The target is a DUF2442 domain-containing protein from Bacillota.

Target sequence: MYPRPKEVEYINEYKLLVTFDNMEKRIFNAEELLNDKWFVSLKNKGIFKNARIKYKTLEWPNGVDICPDDLYELSKPFIN

Starting minibinder sequence: SLEEKRRAVATFRASILDIMRRFESGELTLAEAKYFIYDAQSALIRGLGAPREDLRAASRRLTSQLSGGQVDAATGAEEFIALVREKAQ

Predicted complex (target, then binder):
């Protein structure tokens, strides 16, 4: 079982900084998902920027969410 | 193996039906139910070892139905289970 998201912060464009419950920080870039019928509404920055964590799951105000394992697998380590 | 896939599908079906029952009874909040649906899908995919995109799409559809307050979420759960049985063959 992959780590679960705990906190999220908007960075820029279609990128979010996600903190996971194992203390990892990873960058999630949603740009490639915007070609998917289920994620296309996230092109609206007013929706995308307002991502939040609800019960171990990343979601947006319009009800779009993403499987926590997919979020972790698609994200990349934040190298500081 | 086919037997391992059938067990994974049976476990998944039981999980989805239990989640839906607990959500409908008020035992689970919406957020909890959505999370557990994704968690059950993740466990199934590990058991099947198959390409996962159509299962991901199906799980997103079910969680979307729950989020929208759709009365049809029970039907959506049955459709998801049926798709999983088909993909395991």
């Amino acid at each position: 079982m992959y780590p679960r998201p705990k906190e999220v912060e908007y960075i820029n464009e279609y990128k979010l900084l996600v903190t996971f419950d194992n203390m990892e920080k990873r960058i999630f870039n949603a740009e490639e998902l915007l070609n998917d019928k289920w994620f296309v509404s996230l092109k609206n920055k007013g929706i995308f920027k307002n991502a939040r964590i609800k019960y171990k799951t990343l979601e947006w105000p319009n009800g779009v969410d993403i499987c926590p394992d997919d979020l972790y697998e698609l994200s990349k380590p934040f190298i500081n | 193996s086919l037997e391992e896939k059938r067990r994974a599908v049976a476990t998944f079906r039981a999980s989805i039906l239990d989640i839906m029952r607990r959500f409908e009874s008020g035992e689970l909040t919406l957020a909890e139910a959505k999370y557990f649906i994704y968690d059950a899908q993740s466990a199934l995919i590990r058991g099947l070892g198959a390409p996962r995109e159509d299962l991901r799409a199906a799980s997103r559809r079910l969680t979307s139905q729950l989020s929208g307050g759709q009365v049809d979420a029970a039907t959506g759960a049955e459709e998801f289970i049926a798709l999983v049985r088909e993909k395991a063959q």

All structures and outcomes here come from computation, not from measurement.

Q: The first step changes the binder's I37, in helix 2, which has no stable target contact. Is I37→V predicted to bind worse than the starting design?

A: No, it is predicted to be about equivalent. V37 also stays clear of the target, so the starting design remains the running best.

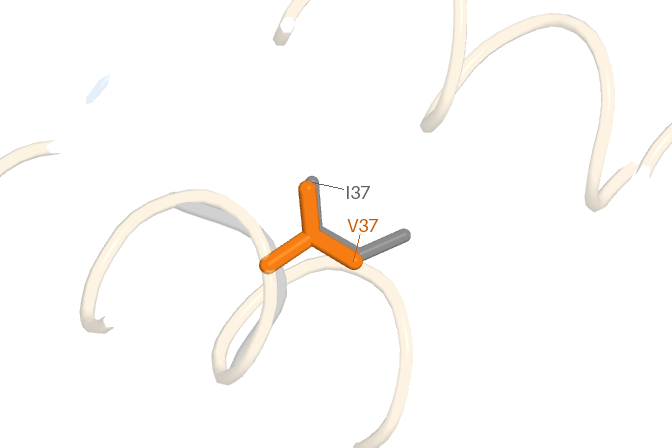
I37→V, with no target residue near enough to draw; close-ups show old side chains gray, new ones orange and target residues blue. The close-ups each come from a single predicted structure, whose polar contacts are dashed; the discussion ignores those that don't recur across predictions.

Q: Binder K34 forms salt bridges with target E59 and D65. Y38 hydrogen-bonds to D65 and lies along the target's D65–P68 stretch, while R52, in helix 3, pairs with target D70 and E73. Is K34→R/Y38→Q/R52→Y predicted to enhance, reduce or preserve affinity?

A: It is predicted to reduce it sharply. No reliable binding arrangement emerges, and the loss cannot be assigned to one change.

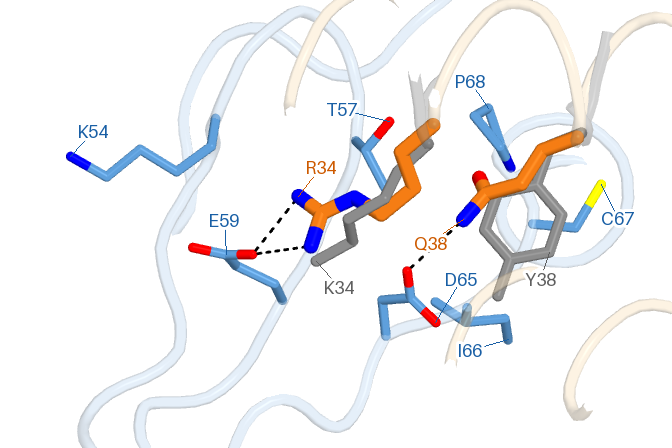
Y38→Q and K34→R near target E59 and D65–P68.

Q: Binder Y35, in helix 2, hydrogen-bonds to target R4 and nestles against R4, Y55, K56 and P68. Is Y35→L predicted to bind worse?

A: Yes, predicted binding is worse. Leucine keeps those neighbours, and binder A31 and D39 gain contact with target Y55 and M1, but the hydrogen bond disappears. The site probably favors tyrosine's hydroxyl, its broad ring, or both.

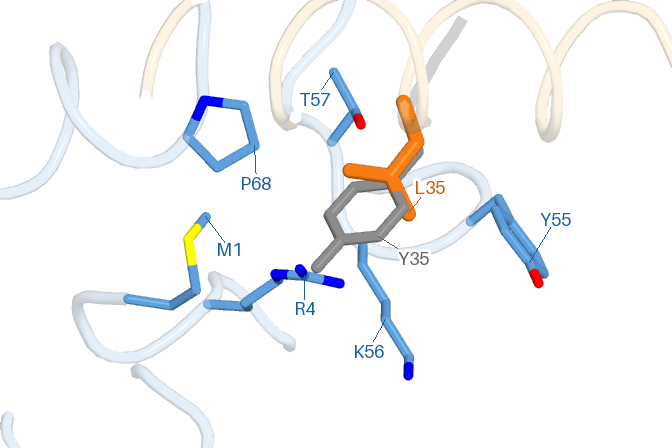
Y35→L among target R4, Y55, K56 and P68.

Q: Besides Y35, the binder uses S42 to hydrogen-bond to target D69, and R60 to pair with target D36 and lean on W38 and F39. Would Y35→W/S42→K/R60→I disrupt modelled binding?

A: Yes, modelled binding is severely disrupted. The binder cannot be placed with confidence, leaving no contacts to explain which change matters.

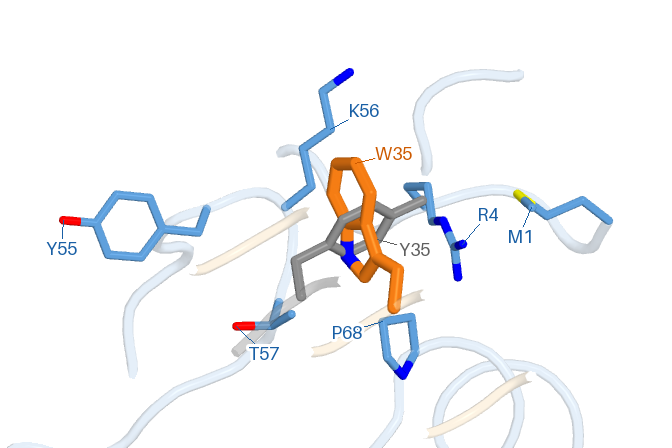
Y35→W near target R4, Y55, K56 and P68.

Q: In binder helix 2, A31 rests against target K54, Y38 covers D65–P68, and Q41 grazes C67. Is A31→W/Y38→V/Q41→W expected to enhance or reduce affinity?

A: It is expected to reduce it greatly, with no trustworthy complex. Valine cannot reproduce Y38's reach or hydrogen bond, though the bulky tryptophans could also contribute.

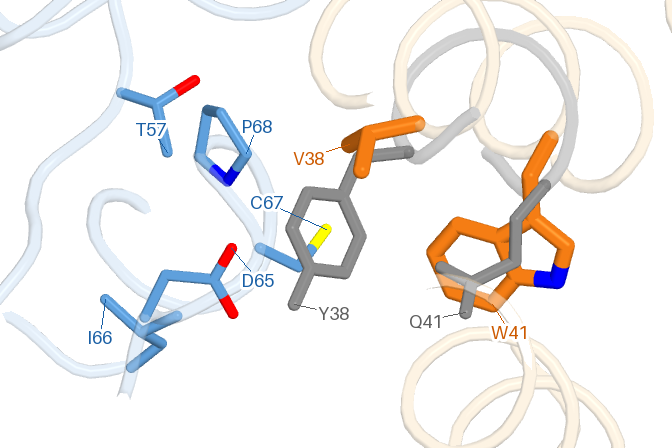
Y38→V and Q41→W near target T57 and D65–P68.

Q: Binder Y35 bonds to target R4, and R52 to D70 and E73. Is Y35→H/R52→Q predicted to bind worse than the running best?

A: Yes, it is predicted to be worse. H35 hydrogen-bonds to target T57 and the K56 backbone, but loses the bond to R4 and the contact with P68. Uncharged Q52 holds no lasting contact. Either loss could be responsible.

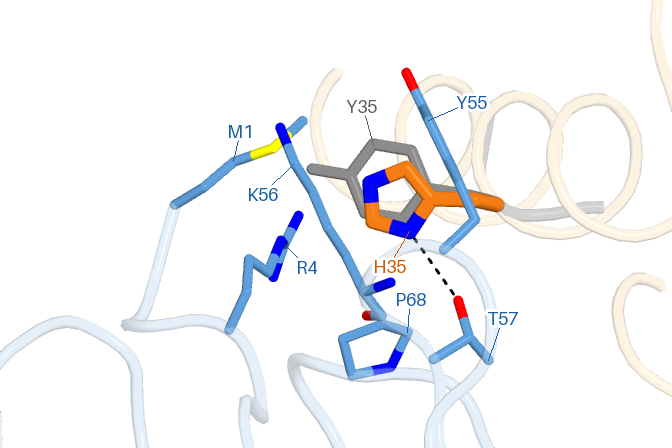
Y35→H among target R4, K56, T57 and P68.

Q: Binder T63, in helix 3, only brushes target D65. How would you categorise the predicted effect of T63→V on affinity?

A: It is predicted to be neutral. The similarly sized valine brushes D65 too, suggesting that threonine's hydroxyl adds little. The starting design stays the running best.

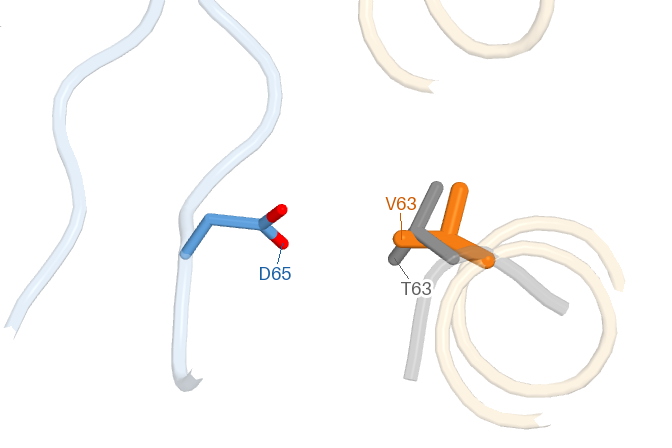
T63→V beside target D65.

Q: Binder E32 touches target Y55, S42 bonds to D69, and R60 meets D36, W38 and F39. Is E32→L/S42→R/R60→L predicted to bind worse?

A: Yes, far worse in the prediction. L32 still touches Y55, R42 forms a salt bridge with D69 and reaches C67, and L60 keeps W38 and F39 while losing the D36 salt bridge. These plausible contacts do not explain so large a drop.

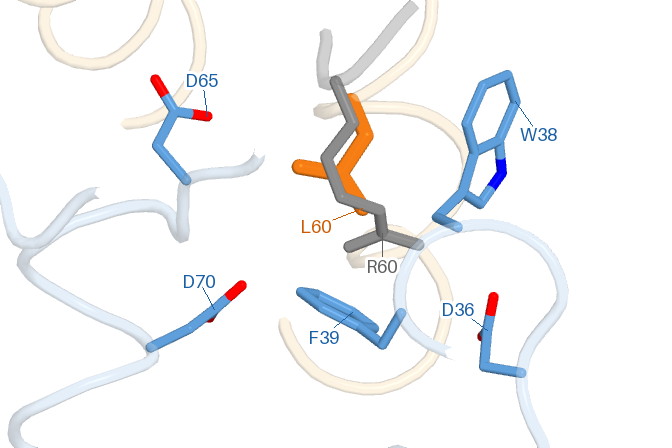
R60→L near target D36, W38 and F39.

Q: Binder K34 pairs with target E59 and D65, Y35 bonds to R4, and R52 pairs with D70 and E73. Would K34→R/Y35→Q/R52→I disrupt modelled binding?

A: Yes, modelled binding suffers badly, and no dependable placement is found. Removing both an aromatic ring and a charge facing the target's acids may be too much, but no change is isolated.

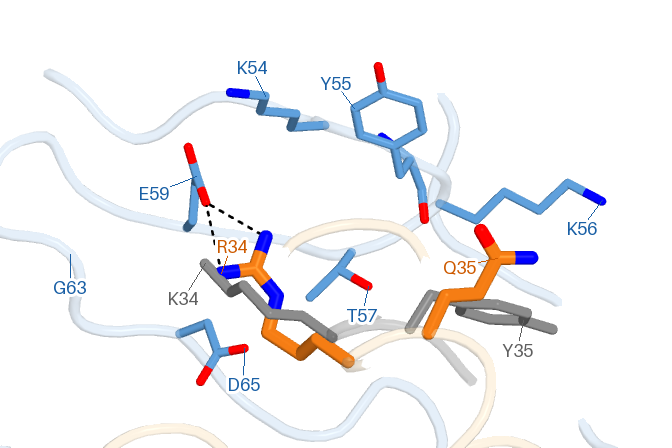
Y35→Q and K34→R near target Y55, K56, E59 and D65.

Q: Binder Q41 makes only glancing contact with target C67. Is Q41→F expected to enhance or reduce affinity?

A: It is expected to do neither, and is not kept. The ring finds no consistent target partner, so its extra hydrophobic surface apparently goes unused.

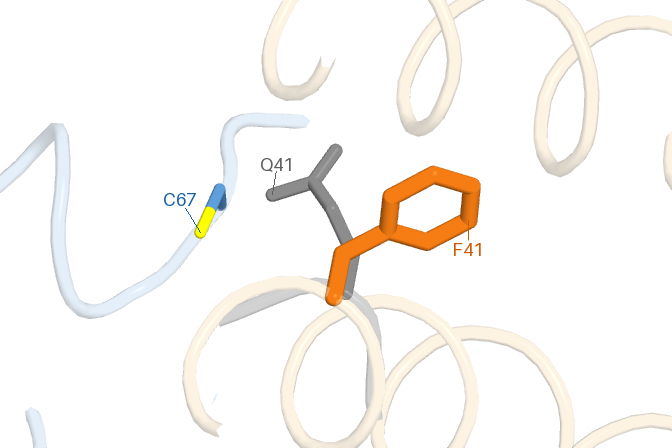
Q41→F near target C67.

Q: Binder R56, in helix 3, lies against target D70 and forms salt bridges with D70 and E73. Is R56→I predicted to bind worse than the running best?

A: No, it is predicted to be about equivalent, and is not kept. I56 merely skims D70. The salt bridges seem dispensable, perhaps because binder R52 engages the same acids.

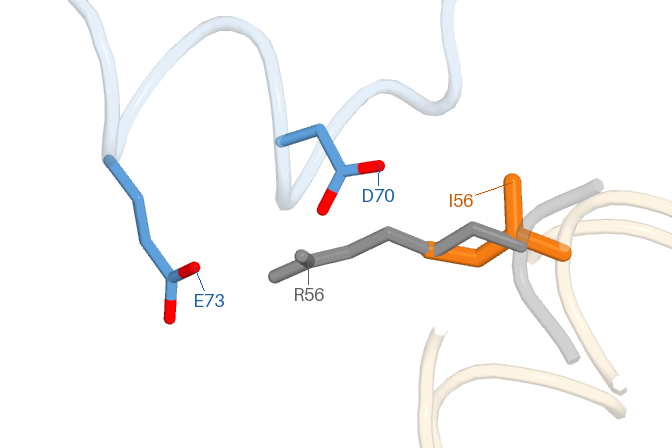
R56→I beside target D70 and E73.

Q: Binder R60, in helix 3, pairs with target D36 and leans on W38 and F39. Is R60→S predicted to enhance, reduce or preserve affinity?

A: It is predicted to enhance it, and becomes the running best. S60 hydrogen-bonds to the target's D65 backbone, while binder R52 gains a salt bridge with D69 and closer contact with D70 and E73. A small polar residue may let the helix settle closer. That would fit the poor showing of isoleucine and leucine here, although both came with other changes.

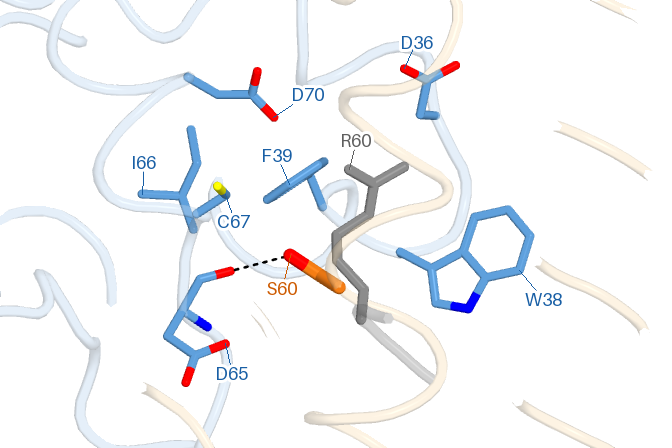
R60→S among target D36, W38, F39 and D65.

Q: In binder helix 3, R61 rests against target W38 and S67 grazes G63. Is R61→Q/S67→V predicted to bind worse?

A: No, it is predicted to bind better, and both changes join the running best. Q61 keeps the W38 contact, while V67 has no regular target partner. Binder S60 now hydrogen-bonds to W38 and S64 lies against it. A snugger fit around this tryptophan may explain the gain, but neither change can take sole credit.

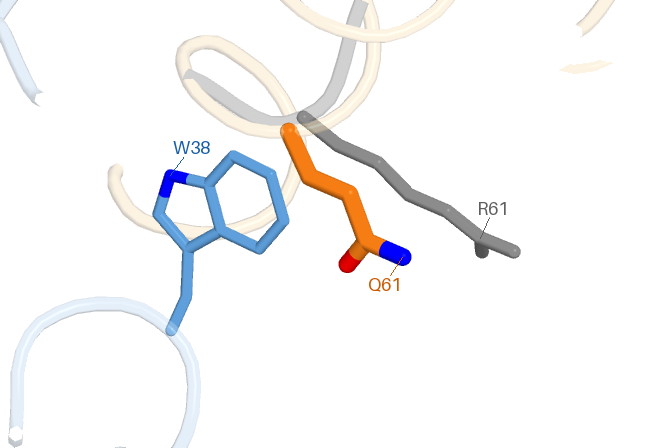
R61→Q beside target W38.

Q: Binder F36, in helix 2, touches target Y55, and Q61 touches W38. Would F36→A/Q61→E disrupt modelled binding?

A: No, modelled binding looks undisturbed, and the running best stands. A36 loses Y55, while E61 keeps W38. Unless the effects cancel, neither the F36 ring nor an uncharged residue at 61 seems essential.

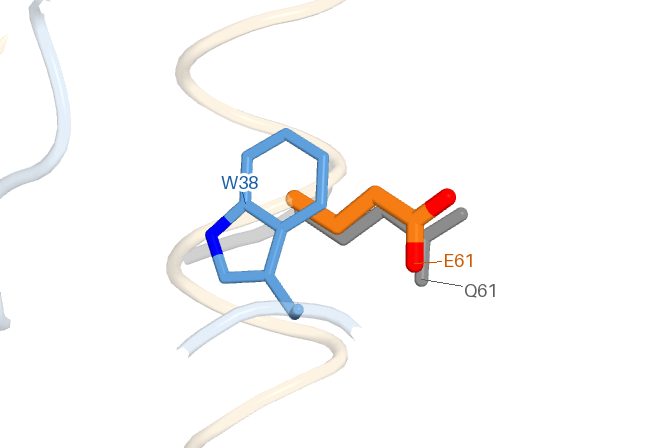
Q61→E beside target W38.

Q: Binder A31 touches target K54 and Q61 touches W38. R52 lies against D69, D70 and E73, forming salt bridges with D69 and D70. Is A31→W/R52→H/Q61→V expected to enhance or reduce affinity?

A: It is expected to reduce it sharply. W31 keeps K54 and adds a hydrogen bond to target E59, and V61 keeps W38, but H52 hardly reaches the acids. Losing arginine's length and charge is a likely cause, though it is not tested alone.

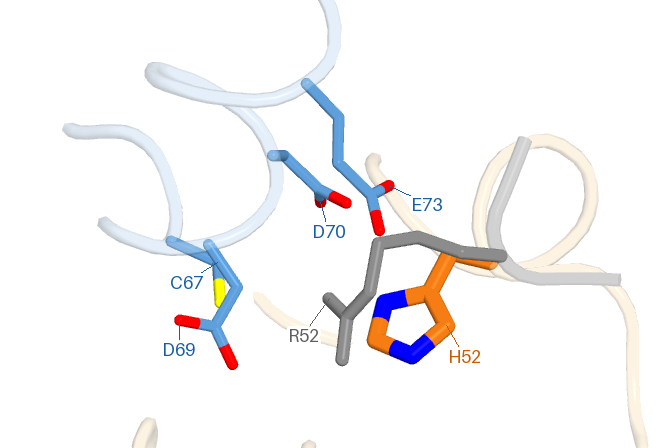
R52→H near target D69, D70 and E73.

Q: Binder E32 touches target Y55. Binder R56 now pairs with the target's own E32 and lies against D70 and L74. Is E32→D/R56→L predicted to bind worse than the running best?

A: Yes, it is predicted to be far worse. The shorter D32 loses Y55, and L56 gives up the salt bridge while contacting target L33, F39 and D70. Binder F36 also loses Y55, and Y38 loses T57. Since R56→I was tolerated earlier, the cause may be D32 or a shift in the overall fit, rather than lost charge alone.

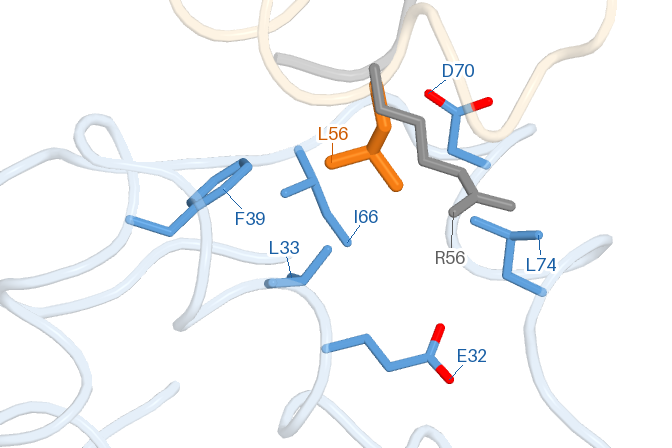
R56→L among target E32, L33, F39, D70 and L74.

Q: Binder D39, in helix 2, forms a salt bridge with target R4, while E53 and T63, in helix 3, have no stable target contact. How would you categorise the predicted effect of D39→E/E53→K/T63→V on affinity?

A: It is predicted to be enhancing, and all these changes are kept. The longer E39 retains R4 and also reaches target M1. K53 and V63 make no lasting contact, though lysine may suit the acidic surface nearby. T63→V alone was neutral earlier, which points tentatively to the other changes.

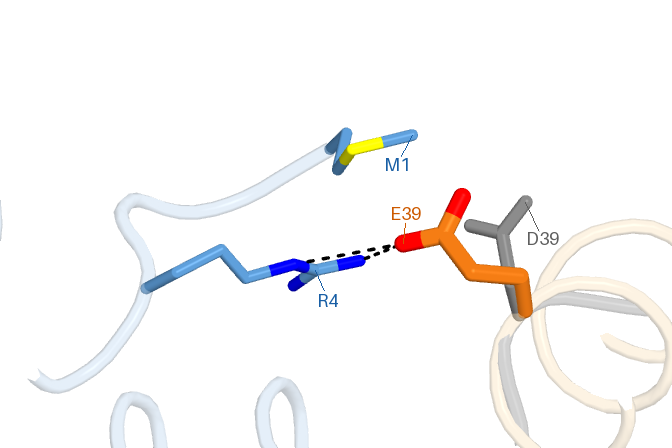
D39→E beside target M1 and R4.

The overall best carries D39→E/E53→K/R60→S/R61→Q/T63→V/S67→V. It is predicted to bind far better than the start, with a confidently modelled interface.

Final sequence: SLEEKRRAVATFRASILDIMRRFESGELTLAEAKYFIYEAQSALIRGLGAPRKDLRAASSQLVSQLVGGQVDAATGAEEFIALVREKAQ

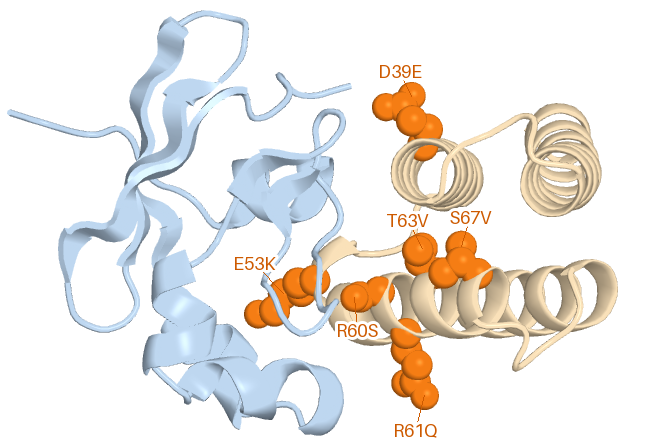
The final complex, with the target pale blue, the binder pale orange and changed side chains as orange spheres.

The predictions favor a binder whose helix 2 presents tyrosines at 35 and 38, each combining broad contact with a hydrogen bond, to target R4 and D65 respectively. The evidence is firmest for Y35, since Y38 is only replaced alongside other changes. Around them, the favored design matches the target's charges: K34 faces D65, E39 faces R4, and R46 joins the small polar S42 at D69.

On helix 3, the predictions favor a long, positive R52 against target D69, D70 and E73, a small polar S60 by the D65 backbone and W38, and Q61 and S64 alongside W38. Binder positions 36, 37, 41 and 63 appear more forgiving, as does 56 in the starting design.

They argue against replacing either tyrosine or R52, and against bulk at 60. With less certainty, they also disfavor tryptophan at 31 and replacing the binder's E32, changes seen only in combinations that fare poorly.